A nanobody against a bacterial FeS cluster biogenesis domain-containing protein

An aromatic ring marks this site: a phenylalanine on one of the target's strands, flanked by threonines and close to an acidic loop that follows a helix. The target is a bacterial FeS cluster biogenesis domain-containing protein, and the binder is a nanobody, numbered sequentially along its chain. All structures and outcomes here are computed rather than measured, and real binding may differ.

Target sequence: MNTLTDEYITLTAPAQTKIVELIGQVEEDIQGVRVYATPGGCSGVGFGMTFTDQIDETDSVLECEGFKVVIDSGALAHLQGVEIDYVDRGDGTSVFKFNNVTPVKDESACGGCASASTCG

Starting nanobody: QVQLVESGGGLVQAGGSLRLSCAASRSTRPFQSMGWYRQAPGKQRELVADINVLGTIEYADSVKGRFTIARDNAKNTAYLQMNSLKPEDTAVYYCNARTLRRRGRELWGQGTQVTVSS

Modelled complex:
């Protein structure tokens, strides 16, 4: 288990506040929010988040107030410098958004791409 | 005891649309995840779409771009908008919900038939 600092990945105040709110609504014993990578098609890699009560030895952990951010080893390189925000879409819904995502050149970000330079 | 109440299935022509809903039978805390699985005759039950309380979504490849899942955490309700329906989408669609704290704690709806005629 590797400990991260807020220099590696950050969460905005709205994102932190919303996560704490949701933890209280579920009222389960939650250790943190796991962040993992998903296929993002030709535009890059996507990310998912899920509540977790388990932290694996290969995970990286950012300590937050009231919870931990647990990062899957497959997602770690993709999250350097990333900001997790919670934004209003303007239609009455709000979503978590990953800002400042930078593709990692040494790893496939998109399975089945015709050219690595076009999936970029 | 909480049950999942499904609605919105039926018979539709190919290219048509249906919207499924799934709600808890009484007020309860938000589920960690909600979604739909489907089972066609002679096949195993397969994931169609899943959405968790944080808004992370997973779709089966066969439905990406045609189906949209959403949830309302306050109502503990999930919705599946199914567009551009094909005959191969014909199946019984089951709502599923899971909690985090109780390992293996899953709720399943009774299922709703979706039939897409050509």
């Amino acid at each position: 288990m590797n400990t991260l600092t807020d220099e590696y990945i950050t969460l905005t105040a709205p994102a932190q506040t919303k996560i704490v709110e949701l933890i209280g609504q579920v009222e389960e014993d939650i250790q943190g929010v796991r962040v993992y990578a998903t296929p993002g098609g030709c535009s890059g890699v996507g990310f998912g988040m899920t509540f977790t009560d388990q932290i694996d030895e290969t995970d990286s952990v950012l300590e937050c107030e009231g919870f931990k951010v647990v990062i899957d080893s497959g997602a770690l390189a993709h999250l350097q410098g990333v900001e997790i925000d919670y934004v209003d879409r303007g239609d009455g819904t709000s979503v978590f958004k990953f800002n400042n995502v930078t593709p990692v050149k040494d790893e496939s970000a998109c399975g089945g791409c015709a050219s690595a330079s076009t999936c970029g | 005891q909480v049950q999942l109440v499904e609605s919105g299935g039926g018979l539709v022509q190919a290219g048509g649309s249906l919207r499924l809903s799934c709600a808890a039978s009484r007020s309860t805390r938000p589920f960690q995840s909600m979604g739909w699985y489907r089972q066609a005759p002679g096949k195993q039950r397969e994931l169609v779409a899943d959405i968790n309380v944080l808004g992370t979504i997973e779709y089966a490849d066969s439905v990406k771009g045609r189906f949209t899942i959403a949830r309302d955490n306050a109502k503990n309700t999930a919705y599946l908008q199914m567009n551009s329906l094909k005959p191969e989408d014909t199946a019984v669609y089951y709502c599923n919900a899971r909690t985090l704290r109780r390992r293996g704690r899953e709720l399943w709806g009774q299922g709703t038939q979706v039939t897409v005629s050509s």

The phenylalanine is target F51, which binder V53, L54 and L100 all touch at the start. Binder Q32, N52 and T56 hydrogen-bond to the same strand, while P30 rests against the target's helix. Each mutant carries one substitution and is compared with the baseline, the best design up to that point.

T56→V, in CDR2, is predicted to diminish binding. The threonine lies against target G48 and hydrogen-bonds to the backbone of M49. Valine is similar in shape and touches both residues, but has no hydroxyl to make that bond, which probably accounts for part of the cost. Binder L100 also loses target I30.

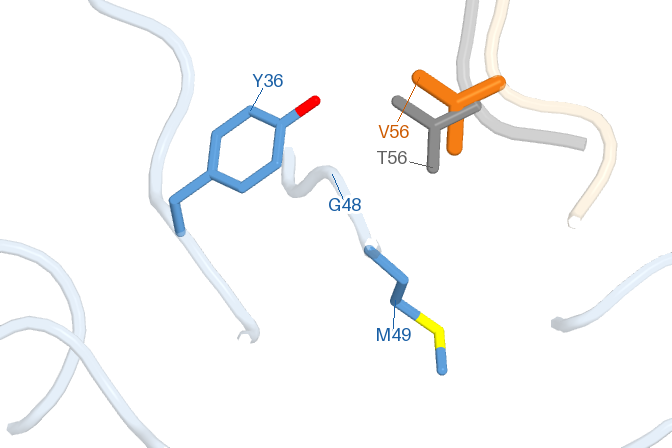
T56→V beside target Y36, G48 and M49, with the old side chain gray, the new one orange and target residues blue. In every panel, a dashed line is a polar contact in that particular model; a bond that most other predictions lack is treated as absent in the text.

With T56→D, the modelled interface deteriorates. Aspartate keeps the G48 contact and the M49 bond, and adds a hydrogen bond to target Y36, so the contacts do not explain the result. One possibility is that a charge is costly to shield from water here. T56 stays.

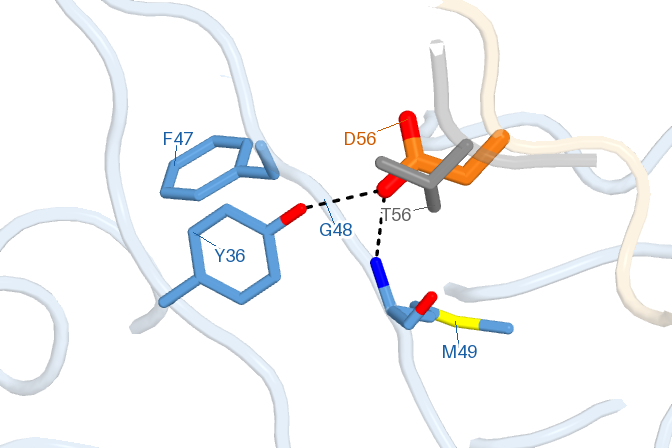
T56→D with target Y36, F47, G48 and M49.

L100→M, in CDR3, is predicted to diminish binding. Leucine nestles against target I30, F51 and T52, whereas methionine leaves all of them and meets V26. Both side chains are hydrophobic, so the longer, more flexible shape is the likelier problem.

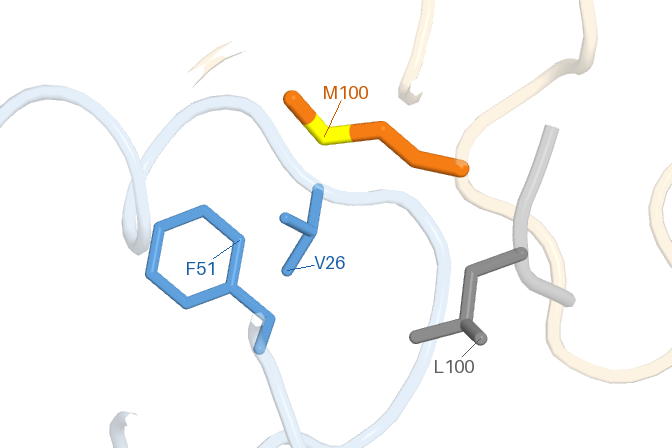
L100→M near target V26 and F51, with the old binder laid onto the new pose.

R29→W, in CDR1, makes the modelled interface deteriorate sharply. The arginine only grazes target Q25, V26 and E27, yet with tryptophan the binder cannot be placed reliably. A rigid, bulky ring may disturb CDR1 or suit this polar edge poorly, but there are no dependable contacts from which to tell.

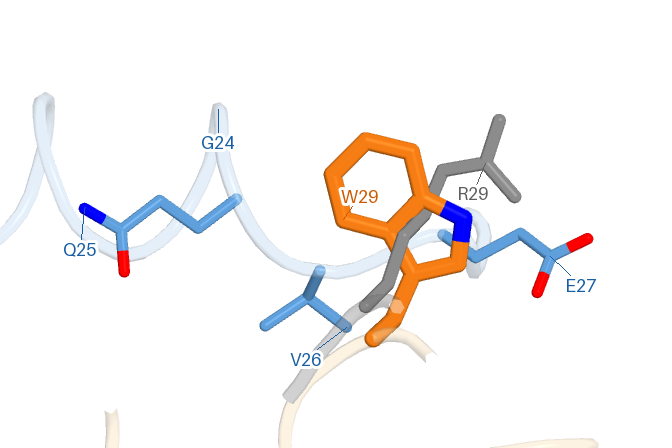
R29→W near target G24, Q25, V26 and E27.

P30→L, in CDR1, is predicted to boost binding. Proline simply rests against target Q25. Leucine keeps that contact and adds a hydrogen bond between its own backbone and that of Q25. Replacing proline supplies a backbone NH and loosens the loop, either of which could allow the bond. L30 enters the baseline.

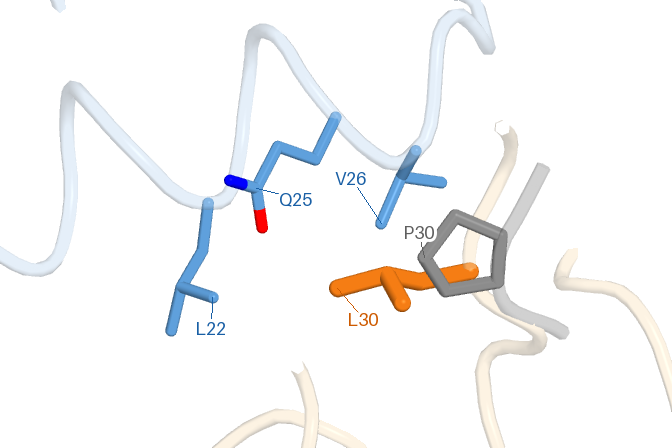
P30→L with target L22, Q25 and V26.

S33→R leaves the modelled interface about as good as before. Neither serine nor arginine makes a lasting contact with the target from this CDR1 position, so the extra length and charge appear to go unused. S33 is kept.

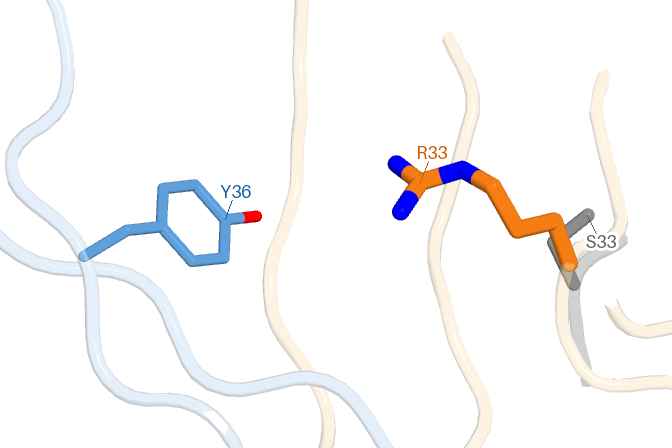
S33→R near target Y36.

V53→L, in CDR2, has little effect on predicted binding. In the baseline, valine touches target V26 and F51, while leucine touches only F51. Either aliphatic side chain seems adequate beside the ring, and V53 remains.

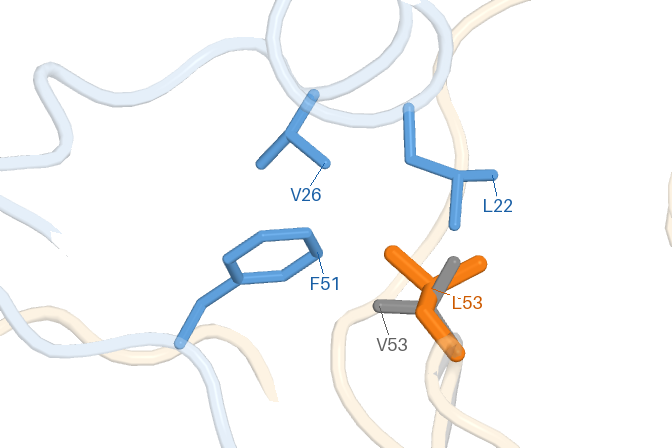
V53→L with target L22, V26 and F51.

Predicted binding is essentially unchanged by L54→I. Both isomers sit among target V33, M49, T50, F51 and F96. This largely hydrophobic patch appears indifferent to where the side chain branches, and the baseline keeps leucine.

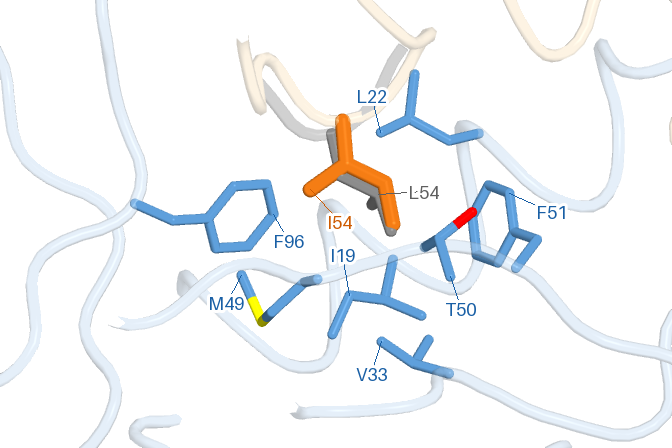
L54→I among target V33, M49, T50, F51 and F96.

L30→E is predicted to diminish binding greatly. Glutamate still touches target Q25, but the backbone hydrogen bond disappears. Binder V53 also loses target V26, and binder L100 loses target T52. A negative charge may be unwelcome so near the helix's hydrophobic residues and the acidic loop, unsettling contacts well beyond CDR1.

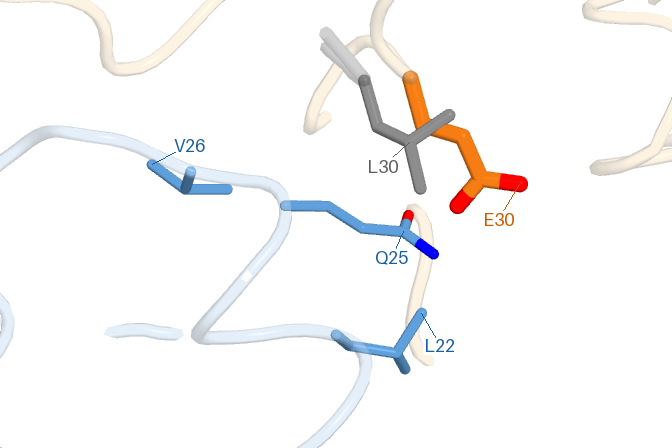
L30→E with target L22, Q25 and V26.

With Q32→H, in CDR1, the modelled interface improves. Glutamine hydrogen-bonds to target T50 and touches F51. Histidine does both, and also leans on T50 and bonds to the backbone of F51. Its flat ring, with nitrogens that can donate or accept hydrogen bonds, plausibly suits a strand offering both polar groups and an aromatic neighbour. The baseline now carries L30 and H32.

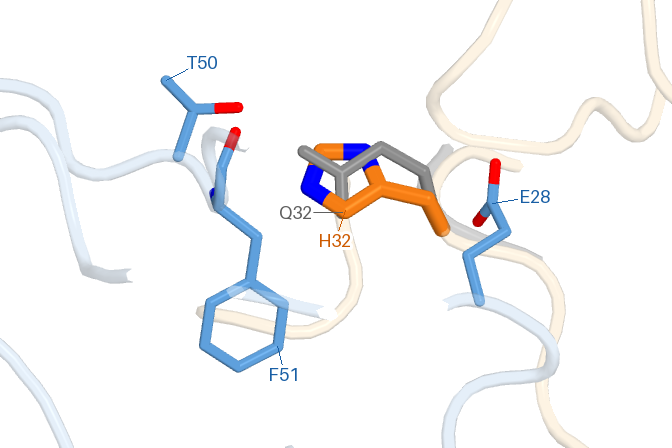
Q32→H with target E28, T50 and F51.

L30→P, a return to the starting residue, is predicted to diminish binding. The contact with target Q25 survives, but position 30 loses its backbone bond, and the backbone of binder L100 loses a bond to target E28. Binder R29 gains a hydrogen bond to the Q25 backbone, apparently not enough to compensate.

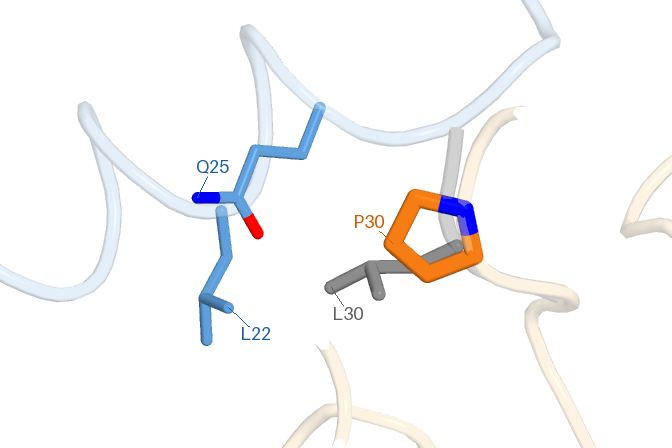
L30→P with target L22 and Q25.

The modelled interface deteriorates with L100→K. Leucine touches target F51 and T52 and bonds to E28 through its backbone. Lysine merely lies against E28, with no salt bridge. Binder R101 moves onto F51 and T52, but binder H32 loses its bond to the F51 backbone. The long, charged chain seems to rearrange CDR3 without gaining from the nearby acids.

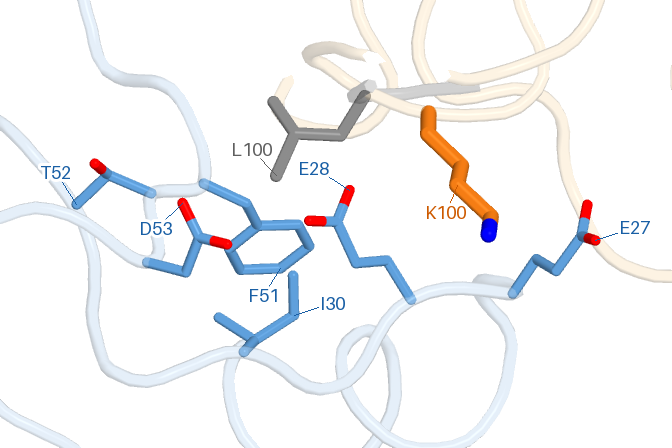
L100→K with target E27, E28, I30, F51, T52 and D53.

L100→S leaves predicted binding roughly level. Serine gives up target F51 and T52 and hydrogen-bonds to E28. CDR1 shifts as well: binder H32 leaves T50 and F51 for V26, and binder R29 settles against Q25 and V26. A small polar residue seems to permit an alternative arrangement of similar quality, so hydrophobic bulk is not essential here. L100 is retained.

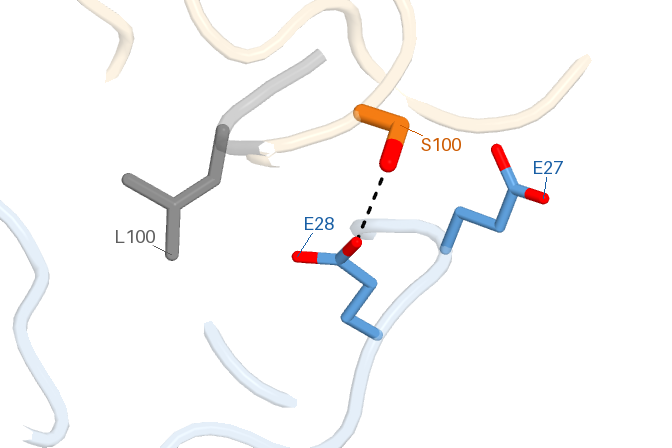
L100→S near target E27 and E28, with the old binder laid onto the new pose.

I57→P, in CDR2, is predicted to boost binding. Neither residue holds a steady contact with the target, and the gains appear in CDR3, where binder T99 meets target E27 and R101 meets E28. Proline may stiffen CDR2 and so adjust how the nanobody sits, though the contacts do not establish this. P57 joins L30 and H32 in the baseline.

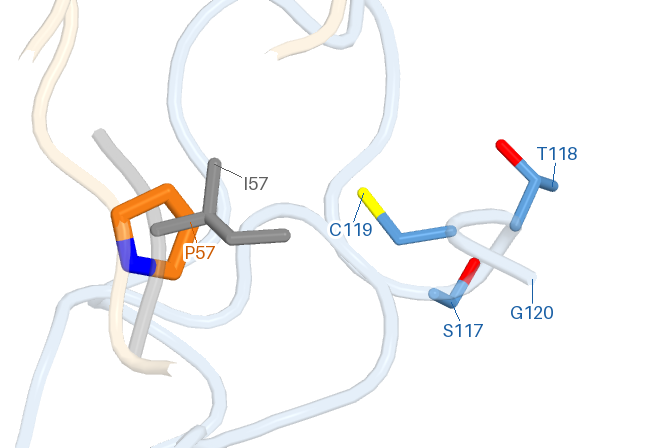
I57→P with target S117, T118, C119 and G120.

With L100→R, the modelled interface deteriorates markedly. Arginine touches only target E28, giving up leucine's backbone bond to it and the contacts with I30, F51 and T52. Binder H32 loses its hold on T50 and F51, and a new salt bridge from binder R102 to target D53 does not make up the difference. Since serine is tolerated despite similar losses, the common fault of methionine, lysine and arginine may be their length.

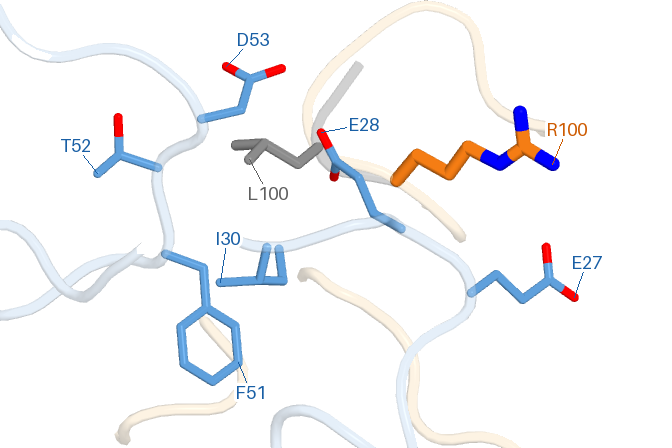
L100→R with target E27, E28, I30, F51, T52 and D53.

R103→G makes no appreciable difference to predicted binding. This CDR3 position has no persistent target contact with either residue, which fits a side chain that contributes little. The baseline keeps R103.

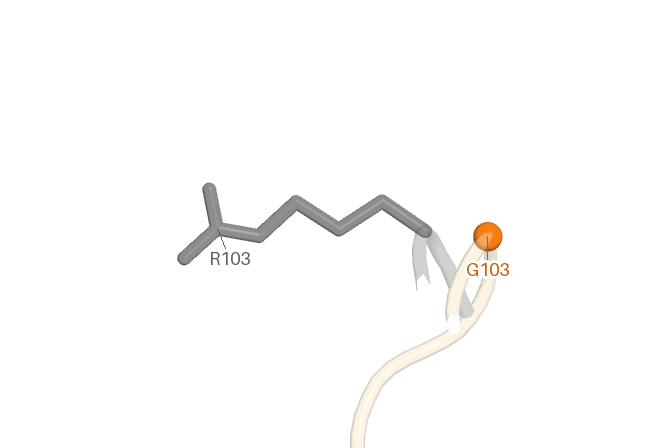
R103→G, with no target residue close enough to be drawn.

L30→P, now in the presence of P57, is predicted to diminish binding severely. Proline again touches target Q25 without the backbone bond. Binder R101 trades its contact with E28 for a salt bridge to D29, while binder T99 and R105 both lose target E27. The larger penalty suggests that this baseline's CDR3 contacts depend on how CDR1 is seated.

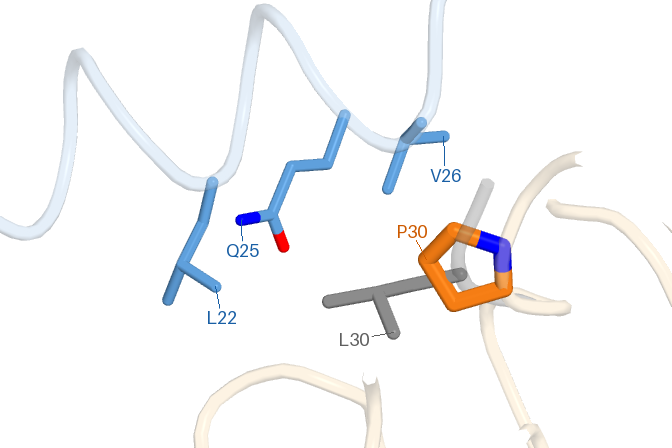
L30→P with target L22, Q25 and V26.

L30→W makes the modelled interface deteriorate steeply. Tryptophan keeps both the contact and the backbone bond with target Q25 and reaches L22, as does binder L54. These contacts give no reason for the drop, though the large ring may crowd the helix. The backbone bond alone is evidently insufficient, and L30 stays.

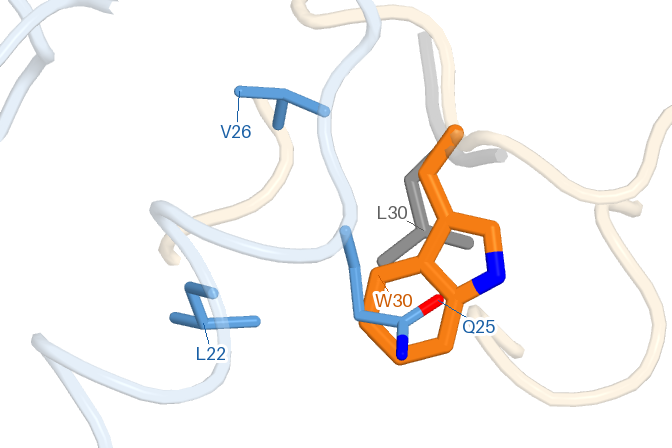
L30→W with target L22, Q25 and V26.

R101→M, in CDR3, is predicted to diminish binding. Arginine forms a salt bridge with target D53 and a hydrogen bond to the backbone of D29. Methionine loses both, though it keeps the backbone bond to E28 and spreads over I30, F51, T52 and D53. Binder R102 takes over the salt bridge, but binder H32 loses its bonds to T50 and F51. Broader nonpolar contact appears a poor exchange for this polar network, so R101 is kept.

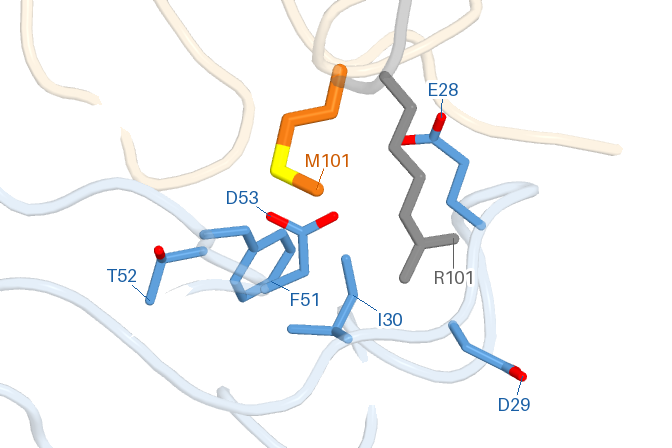
R101→M with target E28, D29, I30, F51, T52 and D53.

The best design overall combines P30→L, Q32→H and I57→P. Its modelled interface is confidently placed and greatly improved over the start.

Final nanobody: QVQLVESGGGLVQAGGSLRLSCAASRSTRLFHSMGWYRQAPGKQRELVADINVLGTPEYADSVKGRFTIARDNAKNTAYLQMNSLKPEDTAVYYCNARTLRRRGRELWGQGTQVTVSS

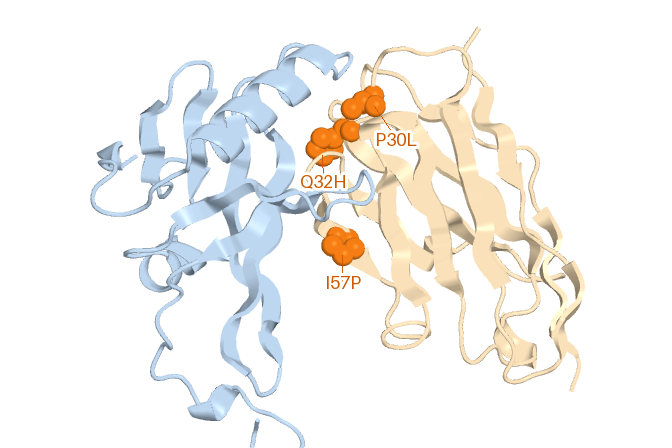
The final complex, with the target pale blue, the binder pale orange and the side chains that differ from the start as orange spheres.

Along the target strand from G48 to T52, the predictions favor a mix of hydrophobic cover and hydrogen bonds. Medium aliphatic side chains suit binder positions 53 and 54, beside target F51 and F96. Histidine at binder position 32 engages T50 and F51, while binder N52 and T56 bond to the M49 backbone, with threonine preferred to valine or aspartate. Proline is favored at position 57, probably for an indirect reason.

At the helix, the predictions favor leucine at binder position 30, with its backbone bonded to target Q25. Around the acidic loop they favor arginine at 101, reaching target D29 and D53. Binder R105 also pairs with target E27, and R29 and T99 lie against it, though 99 and 105 are never varied. Position 100 takes leucine, with serine about level, and the substitutions at 33 and 103 matter little. The choices to avoid are tryptophan at 29, proline, glutamate or tryptophan at 30, methionine at 101, and long, flexible side chains at 100, even positive ones that look suited to the neighbouring acids.